# Fitting a minibinder to an aromatic surface with charged edges

The binding site on this TIGR03667 family PPOX class F420-dependent oxidoreductase poses a mixed chemical problem. Its aromatic and aliphatic side chains offer surface to bury, while nearby acids and bases need either water or a polar partner. A 65-residue minibinder has to accommodate both. All structures and binding effects here are computed, and none is an experimental observation.

Target sequence: MPLLHVYDDRCLQCRWRRDSSEGCGGDRGREDENNCMIDFNSKLGRLAKKHIKSEYFIWLTTVDSTGTPQPRPVWFVWEDDSFLMYSQAKAHKLKHIQRNPQVALHFNTEDDLGEERIIIFSGEAKIDEHCPPAEKNRAYMKKYKSGIARLGATPEQFGNEYSVAVRITPTKLRG

Starting binder: MTLEEIQAIIKEMFGKPDEERKEIARKYKPELMEFFRENLASAKPTEEGAILFMMEDKLAKYFDE

The two are predicted to dock like this:
């Protein structure tokens, strides 16, 4: 019988699956309960969660149709063990993600207090058609309603403009 | 140009129909691009920095010719 290549919580590389999966190749669809997850209880993981909680933007790198990485800053919230962002429907990053869902996320090397750190995620991005619009996402509005108002928009105007929810599941953390 | 002046331009712009938004964006394009060039590189990951990046993101489609 072929060996199952089960995700292992102690192995950050299970999610990467460079596919030692010659015998097990198809377990990518396995649910979170079996996935090798980033250890957010490690020293680096706890530091990352601190910055996830405190920072107002993160750098998202997508890969365009020529294979070129394209970094840009994005607003985000953390929910359901993932990053959630809202995008304009015609944004280039959506086309990139639909062709290649592999992305990187990184925080600024200097935080809001001027302290330097390196926190980099690899992740898999997908459009989440089941998310509520931004103006009905309570965590998002708690974080960004002030900024939305300073842009001269109502929550509804913002949600109509940034109408596409993108969910990014982190697969590796390094720093 | 100050952050308050940029915010006022964005507020005026998004109170108008899309063709007028394009005209306003074209009118202020040199000043807006210089402001973002000067201020985005040093933006901290605070609410203020996030607002700067979102302002640039909202304007980007109006700078395409």
């Amino acid at each position: 019988m072929p060996l199952l290549h089960v995700y292992d919580d102690r192995c950050l590389q299970c999610r990467w699956r460079r596919d030692s999966s010659e015998g097990c190749g198809g377990d990518r669809g396995r649910e979170d309960e079996n996935n090798c997850m980033i250890d957010f209880n490690s020293k680096l993981g706890r530091l990352a969660k601190k910055h996830i909680k405190s920072e107002y933007f993160i750098w998202l790198t997508t890969v365009d149709s020529t294979g070129t990485p394209q970094p840009r800053p994005v607003w985000f919230v953390w929910e359901d063990d993932s990053f959630l962002m809202y995008s304009q429907a015609k944004a280039h990053k959506l086309k990139h993600i639909q062709r290649n869902p592999q992305v990187a996320l990184h925080f600024n090397t200097e935080d809001d207090l001027g302290e330097e750190r390196i926190i980099i995620f690899s992740g898999e991005a997908k459009i989440d058609e089941h998310c509520p619009p931004a103006e009905k996402n309570r965590a998002y509005m708690k974080k960004y309603k002030s900024g939305i108002a300073r842009l001269g928009a109502t929550p509804e105007q913002f949600g109509n403009e940034y109408s596409v929810a993108v969910r990014i599941t982190p697969t590796k953390l390094r720093g | 140009m100050t952050l308050e002046e940029i915010q006022a331009i964005i507020k005026e712009m998004f109170g108008k129909p899309d063709e007028e938004r394009k005209e306003i964006a074209r009118k202020y394009k040199p000043e807006l691009m210089e402001f973002f060039r000067e201020n985005l590189a040093s933006a901290k990951p605070t609410e203020e920095g996030a607002i700067l990046f979102m302002m640039e993101d909202k304007l980007a489609k109006y700078f395409d010719e």

The binder's third helix lays A50, F53 and M54 against a patch that includes target Y56, F57, W59 and W75, and the preceding loop runs past target E55 and E110. Each mutant is made from and compared with the reference, the best binder so far, which is initially the starting design.

## I51->V

What follows from shortening this helix 3 side chain? Predicted stability is about the same. Valine touches target G147 and R150 as isoleucine does, suggesting that the extra carbon adds little. The reference keeps I51.

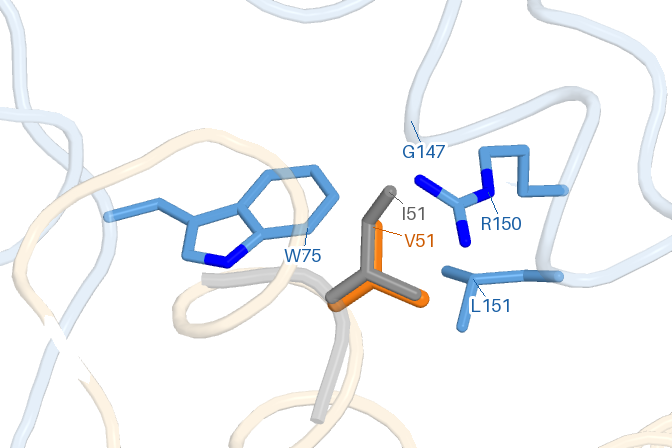
I51->V, with the old side chain gray, the new one orange, and target W75, G147, R150 and L151 blue. Throughout, dashed lines are the polar contacts of just the one model drawn; some don't hold up in repeat predictions, and the text doesn't count them.

## P45->A/K61->A

How do alanines fare in the loop and helix 3? They are predicted to destabilize the complex. A45 keeps the backbone hydrogen bond to target Y56 but loses proline's contact with target D111 and D112. Position 61 stays marginal, so the loop may be responsible, although neither edit is isolated.

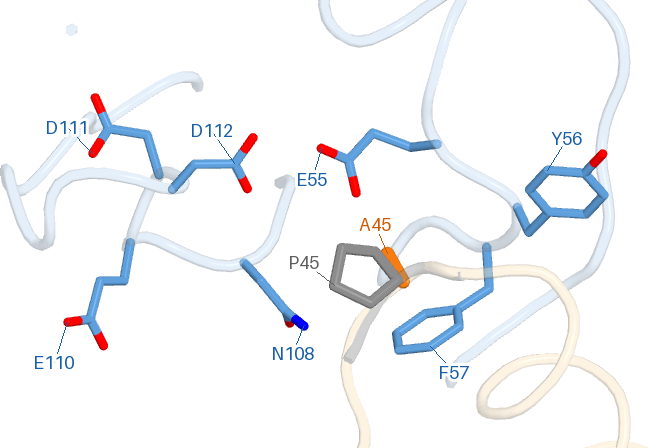
P45->A beside target E55, Y56, F57, D111 and D112.

## P45->W/I51->Y

What do aromatic rings do at these positions? The pair is predicted to destabilize the complex severely. P45 originally rests against target E55 and F57, and I51 against target G147 and R150. The mutant cannot be placed reliably, so crowding is only a guess.

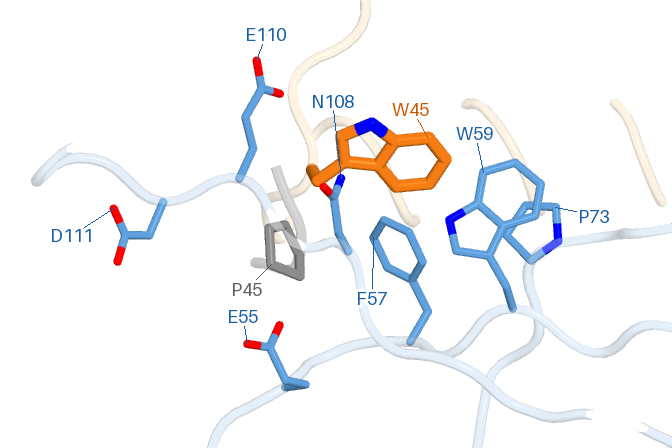
P45->W near target E55, F57, W59 and E110.

## F14->W/K61->P

What comes of a larger ring in helix 1 and a proline in helix 3? Together they are predicted to stabilize the complex, and this mutant becomes the reference. Whereas F14 only grazes target E161, W14 spreads over target G152, A153, Q157, F158 and E161 and hydrogen-bonds to the backbone of target L151. Its indole offers both breadth and an NH donor that phenylalanine lacks. P61 meets target K90, which also gains binder D18 and Y62 as polar partners. Either edit could supply the benefit.

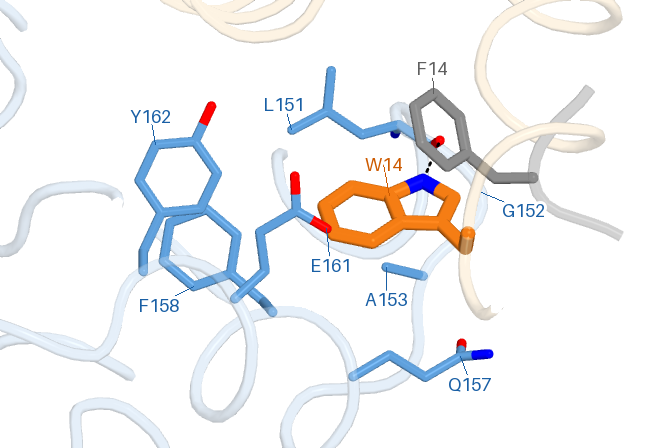
F14->W with target L151, A153, Q157, F158 and E161.

## L3->W/G49->L

How does added bulk in helices 1 and 3 play out? It is predicted to destabilize the complex. W3 lies more fully against target R150, while L49, like glycine, only brushes target F57. Binder P45 loses its hold on target E55, Y56 and F57, hinting at a shifted loop, but the cause is uncertain.

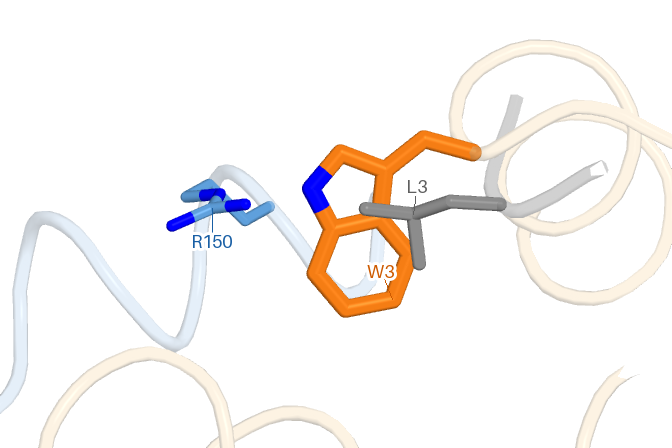
L3->W next to target R150.

## I10->L

Does moving a side-chain branch in helix 1 matter? Predicted stability hardly moves. Leucine makes fuller contact with target L151 than isoleucine does, yet brings no clear advantage, so I10 stays.

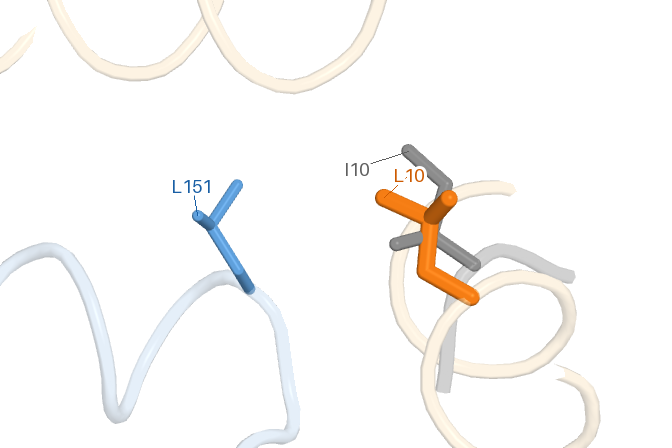
I10->L next to target L151.

## T46->V/P61->E

What if the loop loses a hydroxyl and helix 3 gains an acid? The combination is predicted to destabilize the complex. V46 settles against target D112, but E61 only skims target K90 and forms no salt bridge. Losing proline's contact there may outweigh the gain in the loop.

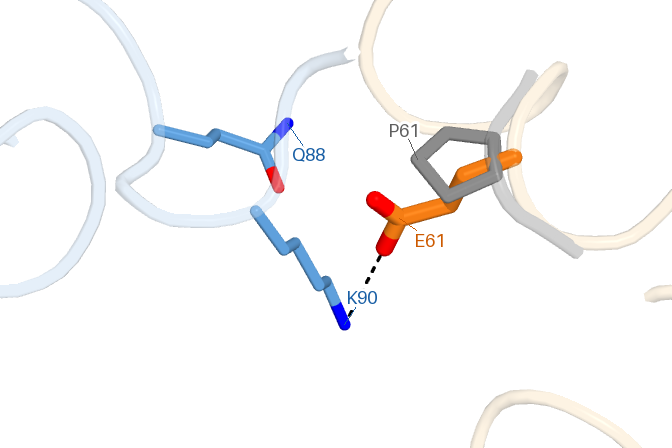
P61->E near target Q88 and K90.

## A43->F/K44->Y

How does the loop respond to neighboring aromatics? These edits are predicted to destabilize the complex. F43 finds no lasting partner. Y44 reaches target F57, W59 and N108 but gives up lysine's salt bridge to target E110. Charge pairing may be worth more here than added surface.

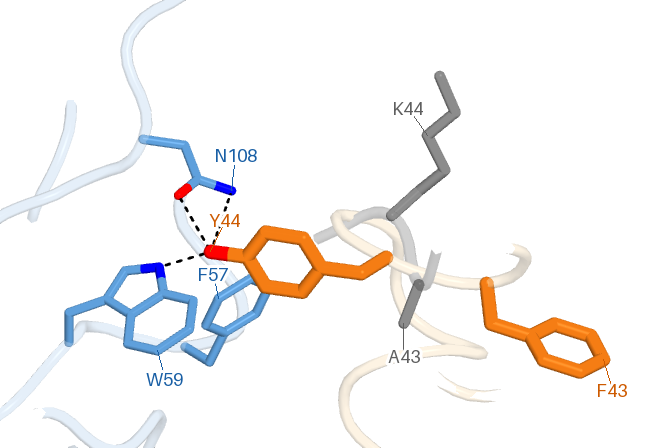
A43->F/K44->Y with target F57, W59 and N108, the old binder overlaid on the new pose.

## P45->R/D57->E

What happens with arginine in the loop and a longer acid in helix 3? A large destabilization is predicted. R45 pairs with target E55 and E110 but loses proline's contacts with target Y56 and F57. E57 retains the salt bridge to target K93 while dropping hydrogen bonds to target Q88 and Y162. The new charge pairs apparently cannot make up for the lost fit.

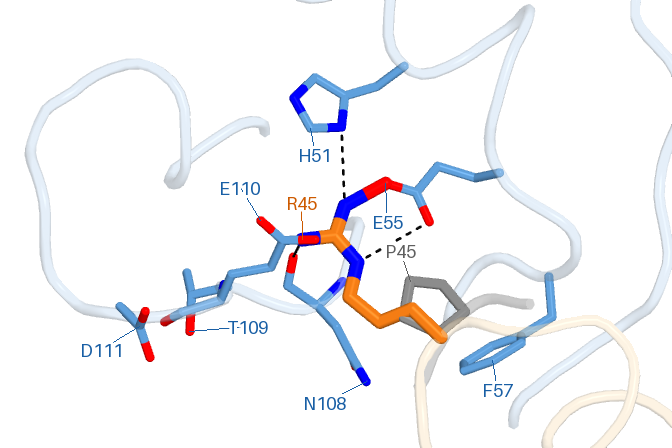
P45->R among target H51, E55, F57, N108 and E110.

## M54->Y/D57->N

How do a phenol and a neutral amide fare in helix 3? They are predicted to destabilize the complex greatly. Y54 keeps methionine's partners, whereas N57 loses the salt bridge to target K93 and the hydrogen bonds to target Q88 and Y162. The missing charge is a plausible cause, though tyrosine's bulk may contribute.

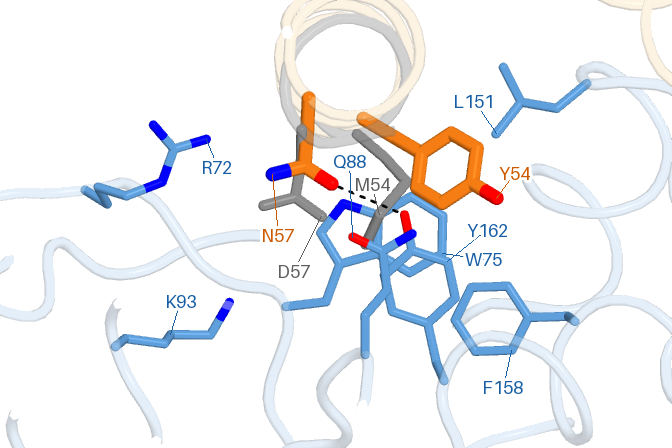
M54->Y/D57->N with target W75, Q88, K93, L151 and Y162.

## P45->N/I51->V

What does a loop amide do alongside valine at 51? The complex is predicted to be about as stable, and the reference stands. N45 gives up contact with target F57 but hydrogen-bonds to target E55 and the backbone of target S54 and Y56, perhaps an even trade. V51 keeps isoleucine's partners.

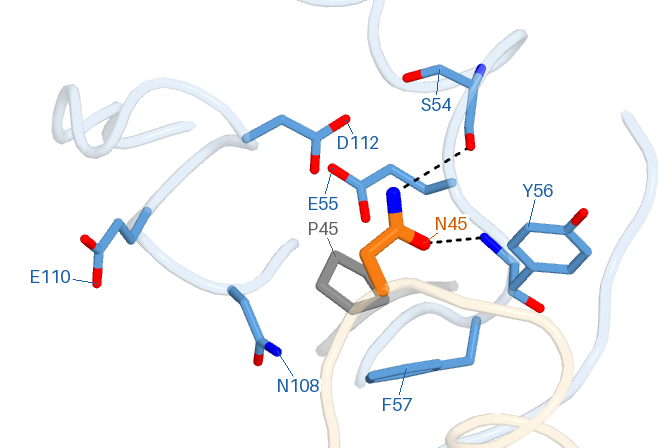
P45->N beside target S54, E55, Y56 and F57.

## K58->F

What is the effect of exchanging a helix 3 charge for a ring? This edit is predicted to stabilize the complex and joins the reference. Lysine's salt bridge to target E161 disappears. Instead, F58 lies against that glutamate, and its backbone hydrogen-bonds to target Y162. An exposed salt bridge competes with water, so covering this surface may simply be worth more.

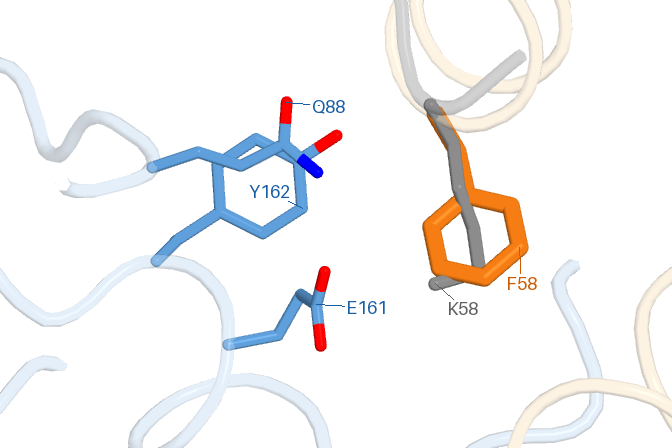
K58->F with target Q88, E161 and Y162.

## E31->Q/T46->S

Do conservative edits in helix 2 and the loop register? They leave predicted stability essentially unchanged and are not kept. Position 31 has no persistent target partner, and position 46 remains peripheral. Binder P45 loses its contacts with target E55 and Y56, so that loss need not be costly.

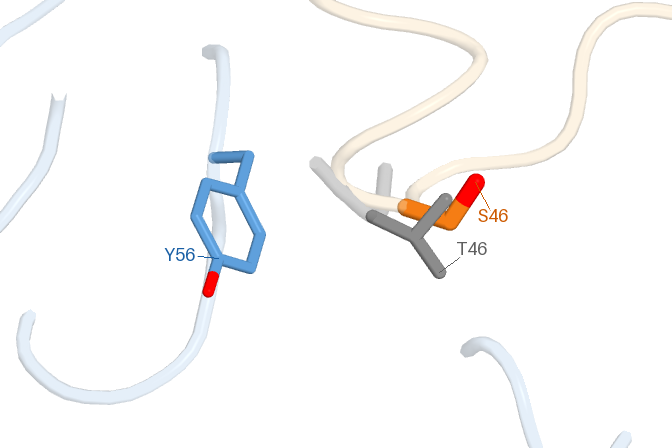
T46->S near target Y56.

## I51->V/M54->K

What results when valine at 51 accompanies lysine at 54? The pair is predicted to stabilize the complex, and both edits enter the reference. V51 still meets target G147 and R150. K54 keeps methionine's contacts with target W75, L151 and Y162, presumably through its hydrocarbon stem, but loses target F158. Salt bridges from binder E56 and D57 to target R72 also vanish, so the contacts do not explain the gain. Valine's earlier neutrality points toward lysine, although that comparison comes from a different background.

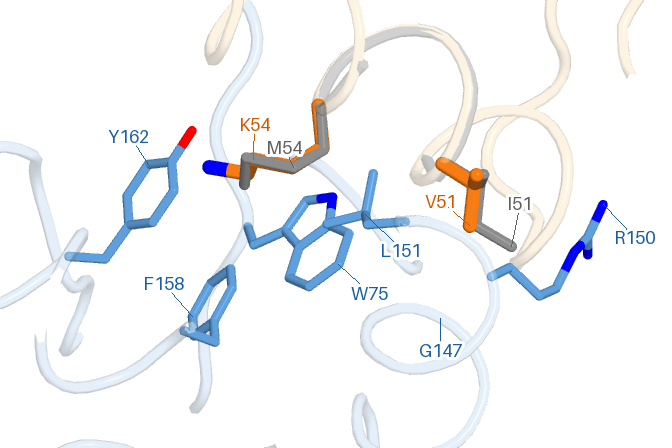
I51->V/M54->K with target W75, G147, R150, L151 and Y162.

## A43->V/F53->Y

What do a branched loop residue and an added hydroxyl in helix 3 change? Very little in predicted stability, so neither is kept. V43 draws closer to target F57 and N108. Y53 covers target F57, W59 and P73 like phenylalanine, with no new hydrogen bond to the target.

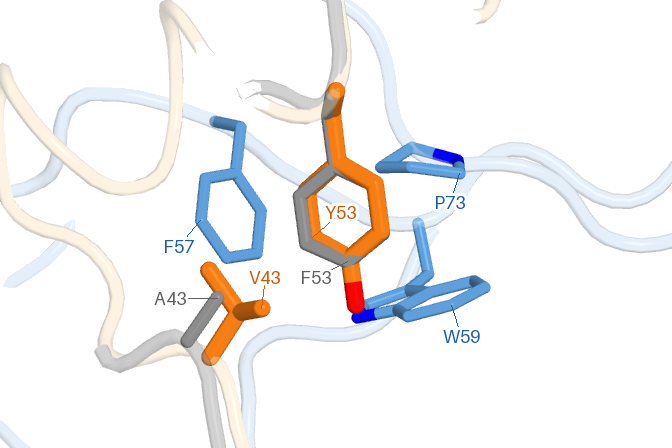
A43->V/F53->Y with target F57, W59 and P73.

## W14->N/V51->E

How do polar replacements fare in helices 1 and 3? They are predicted to destabilize the complex. E51 adds a salt bridge to target R150, but N14 replaces tryptophan's broad coverage with a hydrogen bond to the backbone of target G152. The lost ring surface probably matters more.

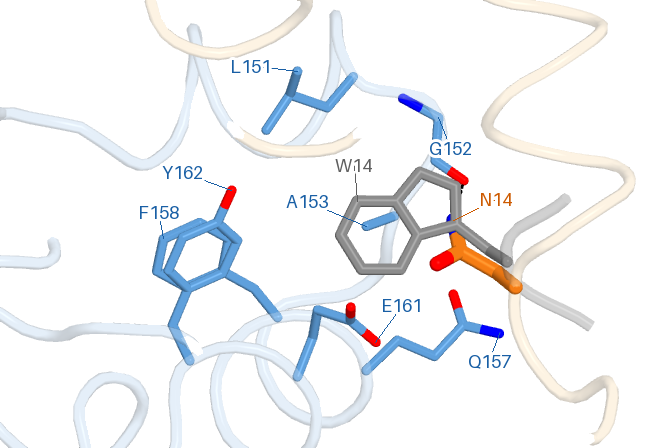
W14->N near target L151, G152, A153, F158 and E161.

## A50->Q/D57->E

What follows from lengthening these helix 3 side chains? The edits are predicted to destabilize the complex sharply. Q50 reaches target Y144 and keeps its backbone hydrogen bond to target W75, but loses alanine's close fit against that ring. E57 retains its links to target K93 and Y162. Crowding at 50 is plausible, although both mutants carrying E57 fare badly.

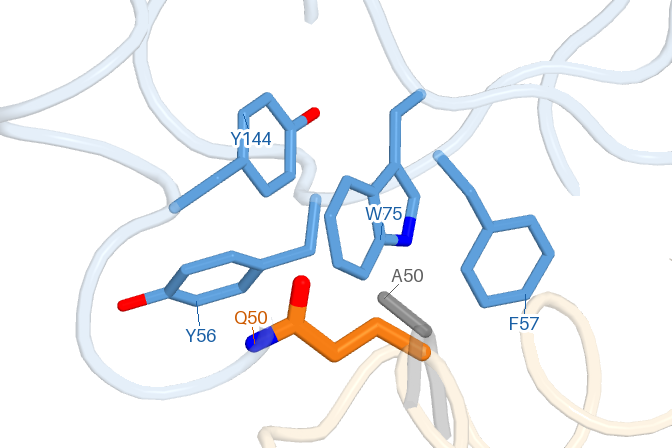
A50->Q among target Y56, F57, W75 and Y144.

## F14->W/I51->V/M54->K/K58->F/K61->P

The best design overall carries these edits and is predicted to form a far more stable complex than the starting binder, with a confidently modelled interface.

Final binder: MTLEEIQAIIKEMWGKPDEERKEIARKYKPELMEFFRENLASAKPTEEGAVLFKMEDFLAPYFDE

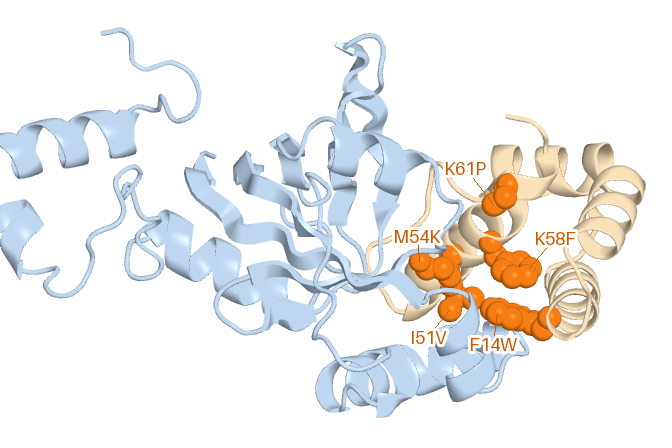
The whole final complex, with the target pale blue, the binder pale orange and side chains that differ from the start as orange spheres.

## What this target wants

The predictions favor a helix that presents a small A50 to target Y56 and W75, an aromatic ring at 53 to target F57, W59 and P73, and F58 to target E161. Valine or isoleucine suits binder position 51, and a long, flexible side chain suits 54, with lysine preferred alongside V51. Binder W14 and P61, favored as a pair, extend the interface toward target Q157 and K90.

Among polar contacts, the favored designs keep binder D57 paired with target K93 and binder K44 with target E110. Proline fits loop position 45, and asparagine appears tolerable.

The predictions argue against large aromatics in that loop, alanine or arginine at 45, bulk at 50, a small polar residue at 14, and lengthening or neutralizing D57. These warnings come from paired edits, so each one's individual cost remains an inference.